The target is a bacterial SRPBCC domain-containing protein.

Target sequence: MSGGQPYPGNIDESQDQYTVSVSRNIHATPERIWQVIGTAEGMRDWMYMLNWQPRLGGRMLLDVSGASEAERIIVFGRVLEIEEARLVRMSWRVLHEDGRLWPDDTEVAILLEPKAGGTLVRLVHSGFERLAEHRSQAYSVYHHCWVQAAYLKRLDDQPGAQA

Starting minibinder sequence: SFKMTAEEIQNVIETESIAETTKTFIHLLISAARHADEDEDDNPDILDLDEAWEIFEDYVEEYLLN

Computed backbone of the complex, before any changes:
Amino acid sequence: MSGGQPYPGNIDESQDQYTVSVSRNIHATPERIWQVIGTAEGMRDWMYMLNWQPRLGGRMLLDVSGASEAERIIVFGRVLEIEEARLVRMSWRVLHEDGRLWPDDTEVAILLEPKAGGTLVRLVHSGFERLAEHRSQAYSVYHHCWVQAAYLKRLDDQPGAQA
Amino acid sequence: SFKMTAEEIQNVIETESIAETTKTFIHLLISAARHADEDEDDNPDILDLDEAWEIFEDYVEEYLLN
Repeated sequence: MSGGQPYPGNIDESQDQYTVSVSRNIHATPERIWQVIGTAEGMRDWMYMLNWQPRLGGRMLLDVSGASEAERIIVFGRVLEIEEARLVRMSWRVLHEDGRLWPDDTEVAILLEPKAGGTLVRLVHSGFERLAEHRSQAYSVYHHCWVQAAYLKRLDDQPGAQA
Repeated sequence: SFKMTAEEIQNVIETESIAETTKTFIHLLISAARHADEDEDDNPDILDLDEAWEIFEDYVEEYLLN
């Protein structure tokens, strides 16, 4: 159970320790937000994705280590479902450079619902129950990441959501 | 910049620890991803990104999941 509060404007919708669910109202249309989510450049700018192929079966690669090569950690996966300006769902698996690999995939979905004045963006990270002894720690890390940190706020700030 | 033949890949797997081999293939993949927009003729020492992904995915399935 994470003890921190949601980042301002984020709504924690998580109901158990198997799924992180968060939403945020963003002041841009679904089409403008999709200029971020639906492009390699946009996802590189928003999430620092090194490789993003926004098509069914496309690959994703995220280097979560920052500048330190001594503790390199990557996330890799594939696009499982994608509908322009509406949703993307991808598999999400963590590998440490020492060979420690999550024993199964999790999934991250980003869903866009048009609203007056913008878009309700929902991010759902599910499947932590498949991680055996890793599940509680992994859930805590990603609840902090998606709910308490500024990732969804930063999406609102991206240049693709404007002009 | 790093490019490996299939024989070199197998040799790394056979001669290094799991940690060193994992590090090698992660770095191969990251390097390929960072240079993906470049013409391969202009950077012949950099592995094609699709090939880097295939090597990485095969390694994960064969050696880390088993």

All structures and binding effects here are model predictions, and experiments might show otherwise.

Trial 1 applies I26N+A33D to the starting binder, the first parent sequence, and ranks far worse. Both swaps lie in helix 2. I26 rests against the target's R72, I74, L95 and E97, and A33 against its L50. N26 retains only I74 and hydrogen-bonds to the target's D63, while D33 turns to its N51. The new hydrogen bonds probably cannot repay the lost nonpolar packing.

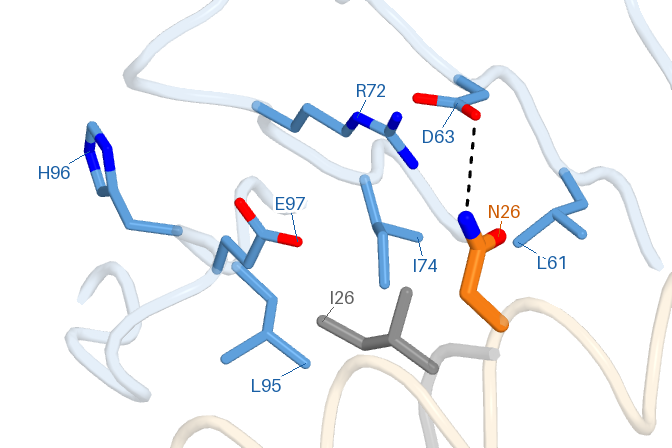
I26N is shown near target R72, I74, L95 and E97, with the old side chain gray, the new one orange and target residues blue. Each close-up shows one of several predicted models, with close polar atoms joined by dashes; the text counts only contacts that most of the models share.

Trial 2, T21A+F25L, ranks better. Neither helix 2 position touches the target steadily before or after, so contacts do not explain the gain. Alanine favors a helix more than threonine does, which may help, but the swaps are not tested separately. Both enter the parent sequence.

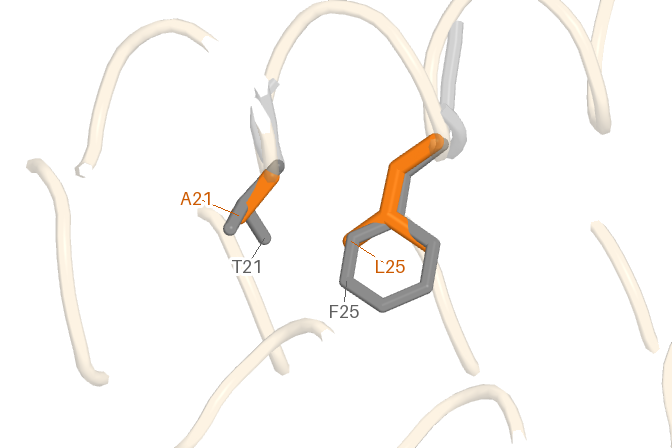
T21A+F25L is shown, with no target residue close enough to draw.

In trial 3, K23F+H27Q leaves the ranking about the same. Like K23, F23 lies against the target's E97 and keeps a backbone-to-backbone hydrogen bond with it, which needs no lysine charge. Q27 gives up the hydrogen bond from H27 to the target's R72, apparently at little cost. The parent sequence stays.

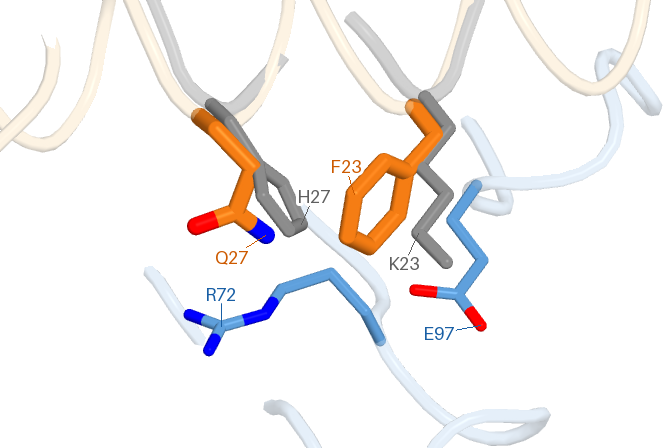
K23F+H27Q is shown beside target R72 and E97.

Trial 4, I26W+L29M+W53H+L65Q, is predicted to bind far worse. The bulky W26 reaches the target's I73 but leaves L95, while M29 keeps the contact with target L61. In helix 3, H53 preserves the hydrogen bond from W53 to the target's N51 but loses its packing against M60, L61 and F76. Q65 leaves target L101. Reduced nonpolar coverage is a plausible cause, though no one swap can be blamed.

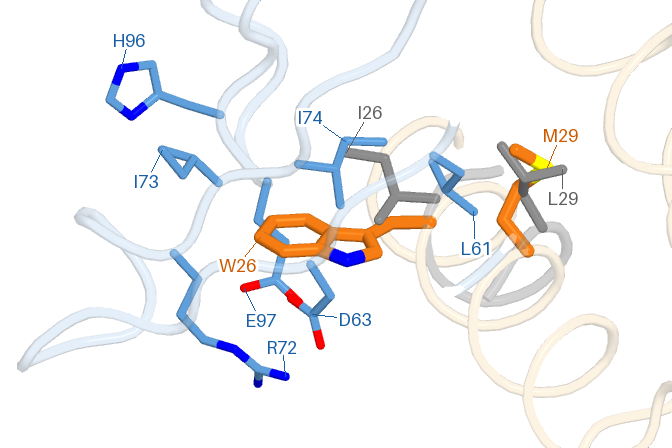
I26W+L29M is shown among target L61, R72, I73, I74 and E97.

With I18V+A21V, trial 5 ranks level with the parent sequence and is not kept. Either side chain at binder position 18 only grazes the target's D98 and G99, and position 21 stays out of steady contact. These modest changes in helix 2 leave the interface much as it was.

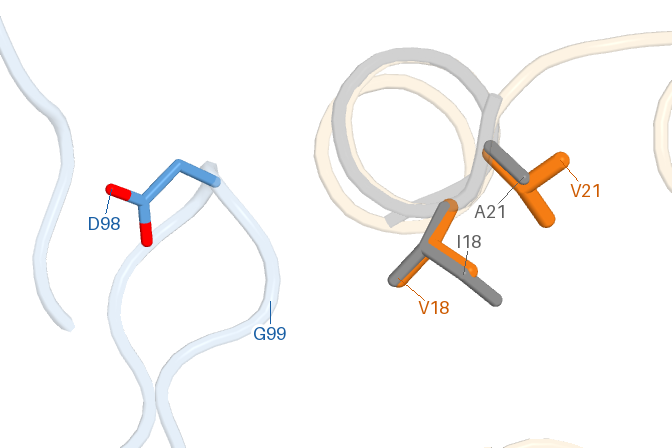
I18V+A21V is shown with target D98 and G99.

Trial 6 combines K23E+L29I+L49F+V60D and ranks far worse. E23 loses hold of the target's E97, perhaps through charge repulsion, and I29 hardly reaches target L61. F49 gains packing against the target's N51 and R59. V60 had sat at the edge of the target's nonpolar F76, L95 and L101, whereas D60 forms a salt bridge with its R93. The binder shifts, and the new contacts seem a poor exchange for the old.

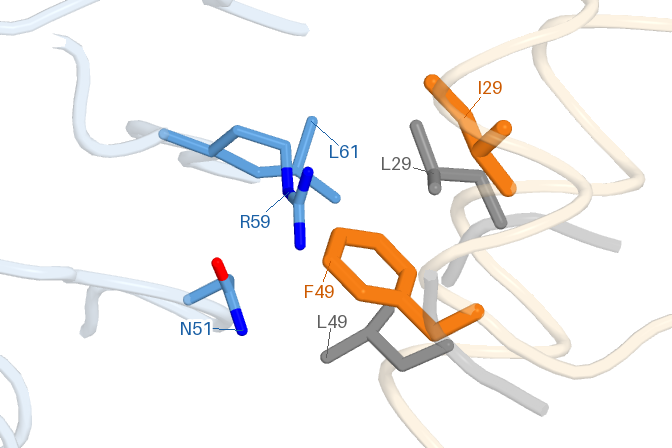
L49F+L29I is shown near target N51, R59 and L61.

Predicted binding is essentially unchanged by H27R+R34I in trial 7. R27 forms a salt bridge with the target's E97 but brings positive charge close to its R72. I34 gives up the salt bridge from R34 to target D63, while also removing a positive charge near R72. Gains and losses may cancel, and neither swap is retained.

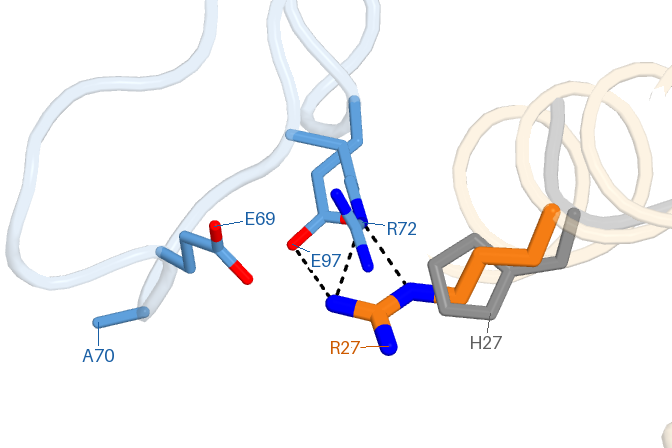
H27R is shown with target R72 and E97.

Trial 8, T22I+K23E+H27N+W53Q, ranks worse. T22 fits against the target's L95, E97 and G99, which I22 only brushes. E23 again loses target E97, and N27 drops the hydrogen bond to target R72. Q53 on the binder hydrogen-bonds to the target's N51 and the backbone of M60, but leaves F76. The added polar contacts apparently fail to offset a looser helix 2 and the lost packing.

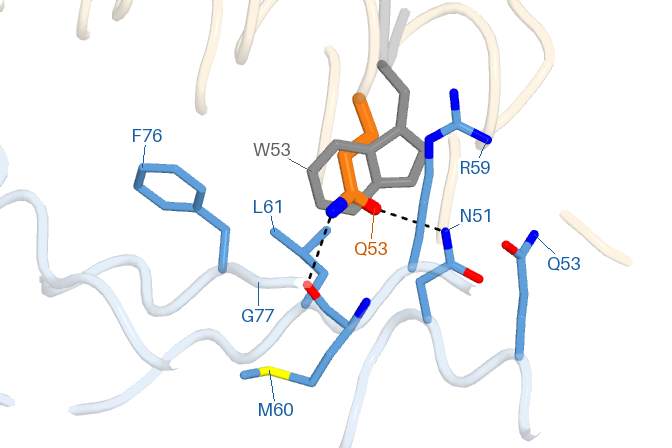
W53Q is shown among target N51, R59, M60, L61 and F76.

A6L+Y63H makes no real difference to the ranking in trial 9. These positions, in helices 1 and 3 respectively, have no steady contact with the target in either form. The parent sequence is unchanged.

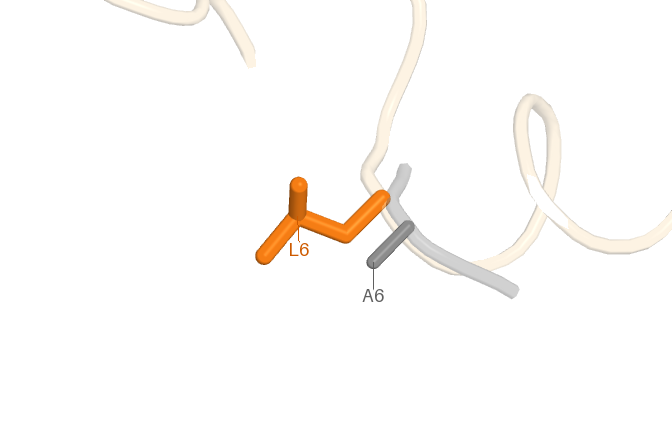
A6L is shown, with no target residue within drawing range.

Trial 10, L29M+F56V+E57D+L64P, is predicted to bind far worse. M29 still meets the target's L61, and D57 preserves the salt bridges from E57 to its R59 and R78. However, V56 loses the packing of F56 against target I74, F76 and L95, and P64 loses the contact of L64 with L95. Uncovering this nonpolar patch is the likeliest cause, and proline may also distort the end of helix 3.

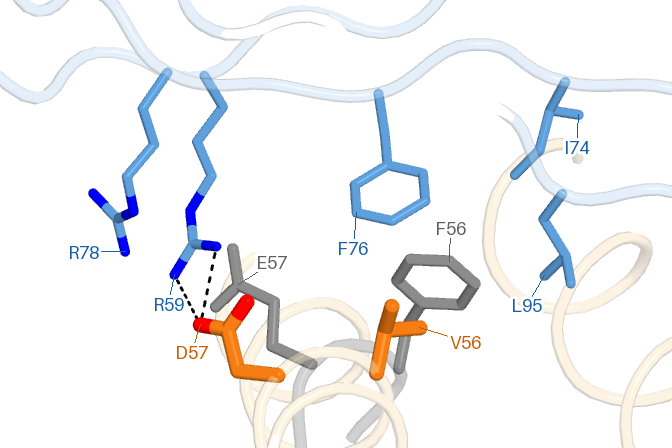
E57D+F56V is shown with target R59, I74, F76, R78 and L95.

Trial 11 makes I26V+E54A and ranks about the same, so the parent sequence stands. V26 loses the target's R72 but still lies against I74, L95 and E97, and E54 had only skimmed target R59. Unlike asparagine or tryptophan at position 26, valine keeps both I74 and L95, suggesting that a compact nonpolar side chain suits this spot.

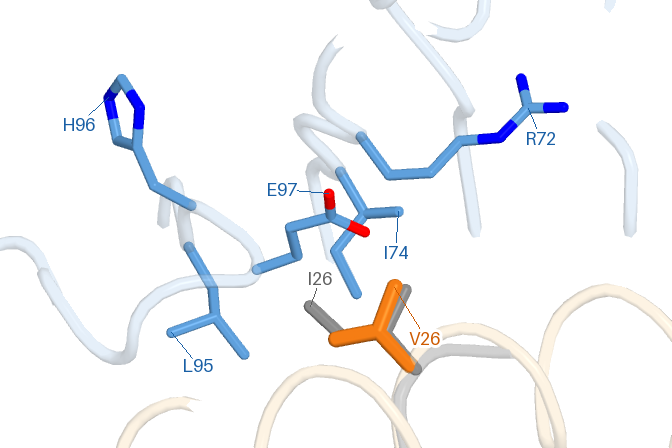
I26V is shown among target R72, I74, L95 and E97.

The ranking is worse for R34E+V60E in trial 12. E34 touches the target's L50 but replaces the salt bridge to its D63 with a meeting of negative charges. E60 forms salt bridges with target R59 and R78, and the binder shifts, pulling T22 away from target L95 and E97. Either swap could be responsible, although this shift echoes the one seen with V60D.

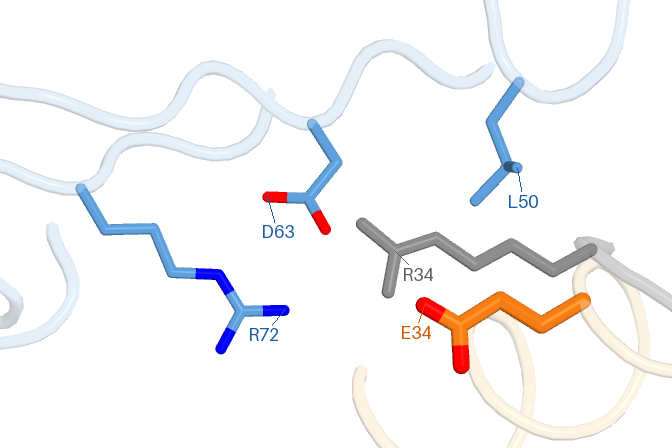
R34E is shown near target L50, D63 and R72.

Trial 13, I30L+E57A, is predicted to bind about as well as the parent sequence and is set aside. L30 trades the target's L50 for L61 while staying against D63, R72 and I74, so nonpolar coverage persists. A57 gives up the salt bridges to target R59 and R78. They seem dispensable, perhaps because water competes well for exposed charges.

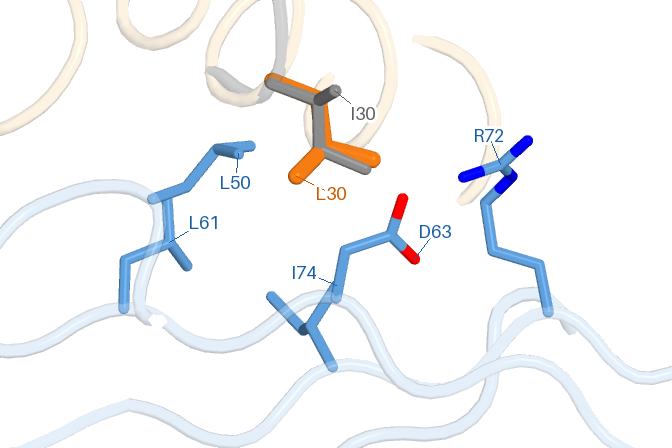
I30L is shown among target L50, L61, D63, R72 and I74.

In trial 14, R34K+E54A produces no clear change in rank and is not carried forward. K34 lies against the target's L50 instead of pairing with its D63, and A54, like E54, is barely within reach of target R59. Together with R34I, this suggests that the salt bridge at position 34 contributes little overall.

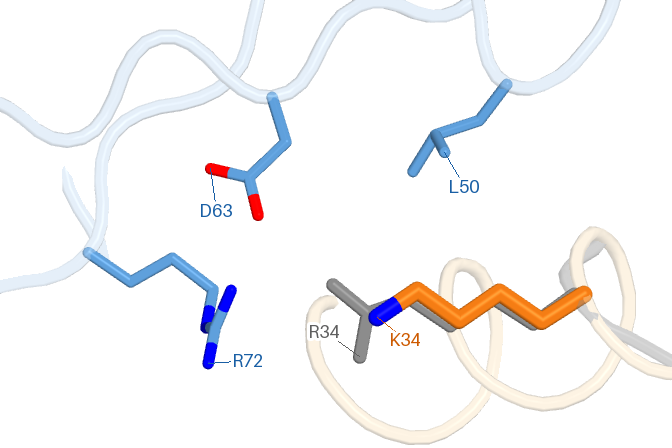
R34K is shown beside target L50, D63 and R72.

Trial 15, K23T+I30H+R34H+W53S, ranks far worse. T23 still hydrogen-bonds to the backbone of the target's E97, while H34 makes no steady contact. H30 gains a hydrogen bond to target D63 but leaves L50 and I74. S53 keeps the bond to target N51 but cannot reach M60, L61 or F76. Losing nonpolar packing on both helices at once probably explains much of the drop.

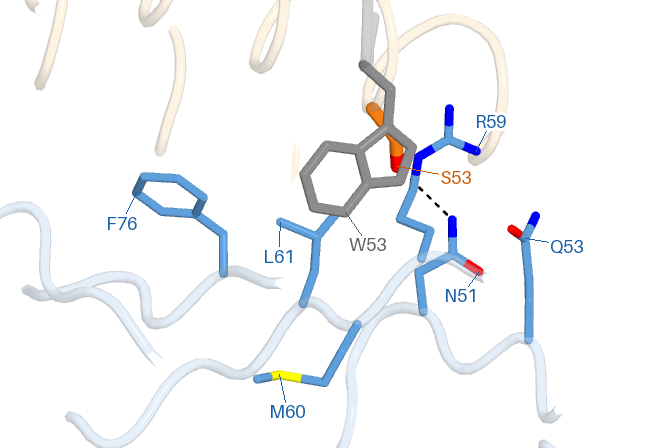
W53S is shown with target N51, R59, M60, L61 and F76.

For A19S+W53M in trial 16, the ranking holds about steady, and the parent sequence is retained. S19 touches the target's D98 just as A19 does. M53 keeps only target R59, while the binder's L49 settles against target N51. The contacts do not readily explain this tolerance. It shows that tryptophan is not indispensable, so the earlier losses cannot simply be assigned to its removal.

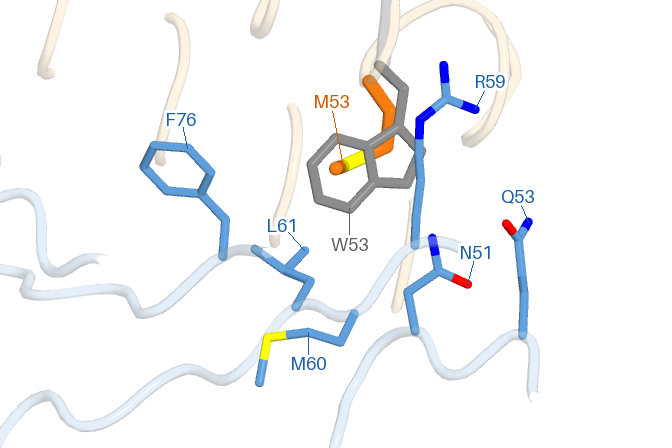
A19S+W53M is represented by a close-up of W53M near target N51, R59, M60, L61 and F76.

Trial 17, E7K+I9V+N11H+D48N, is predicted to bind better. The first three swaps lie in helix 1 and the last in a loop, and none makes steady contact with the target before or after. E7K and D48N reduce the binder's considerable negative charge, which might help its fold or its long-range interactions, but no swap is isolated. All four join the parent sequence.

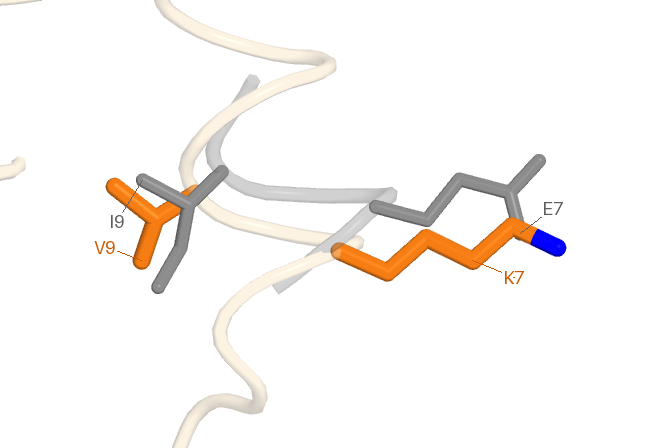
E7K+I9V is shown, with no target residue near enough to draw.

The best design overall carries E7K+I9V+N11H+T21A+F25L+D48N. It ranks far better than the start, and its interface is predicted with confidence.

Final sequence: SFKMTAKEVQHVIETESIAEATKTLIHLLISAARHADEDEDDNPDILNLDEAWEIFEDYVEEYLLN

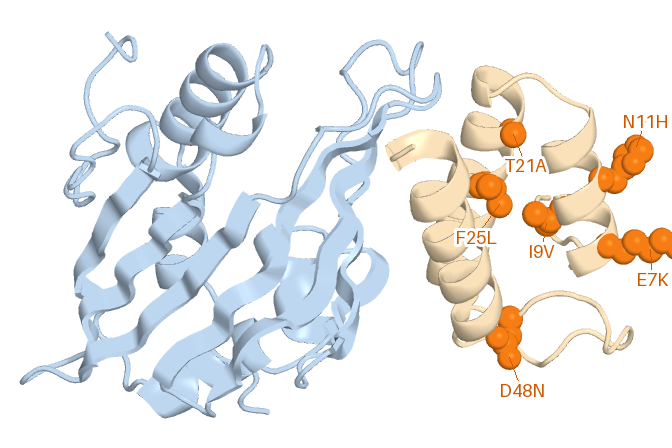
The final complex is shown with the target pale blue, the binder pale orange and side chains that differ from the start as orange spheres.

Against this target, the predictions favor a binder whose helices 2 and 3 cover the nonpolar strand residues L50, L61, I74, F76, L95 and L101. On the binder, that means isoleucine or valine at 26, isoleucine or leucine at 30, and tryptophan or methionine at 53. The best designs also keep F56, leucines at 29, 64 and 65, and small nonpolar residues at 33 and 60, though these positions change only alongside others. T22 and the backbone at 23 hold the target's loop around E97.

The polar contacts at binder positions 27, 34 and 57 appear more flexible. The predictions disfavor combinations that exchange nonpolar packing for hydrogen bonds, put acidic residues at 23, 33, 34 or 60, enlarge 26 to tryptophan, or place proline at 64. With the contact surface preserved, the predicted gains come from swaps away from it, for reasons the contacts do not reveal.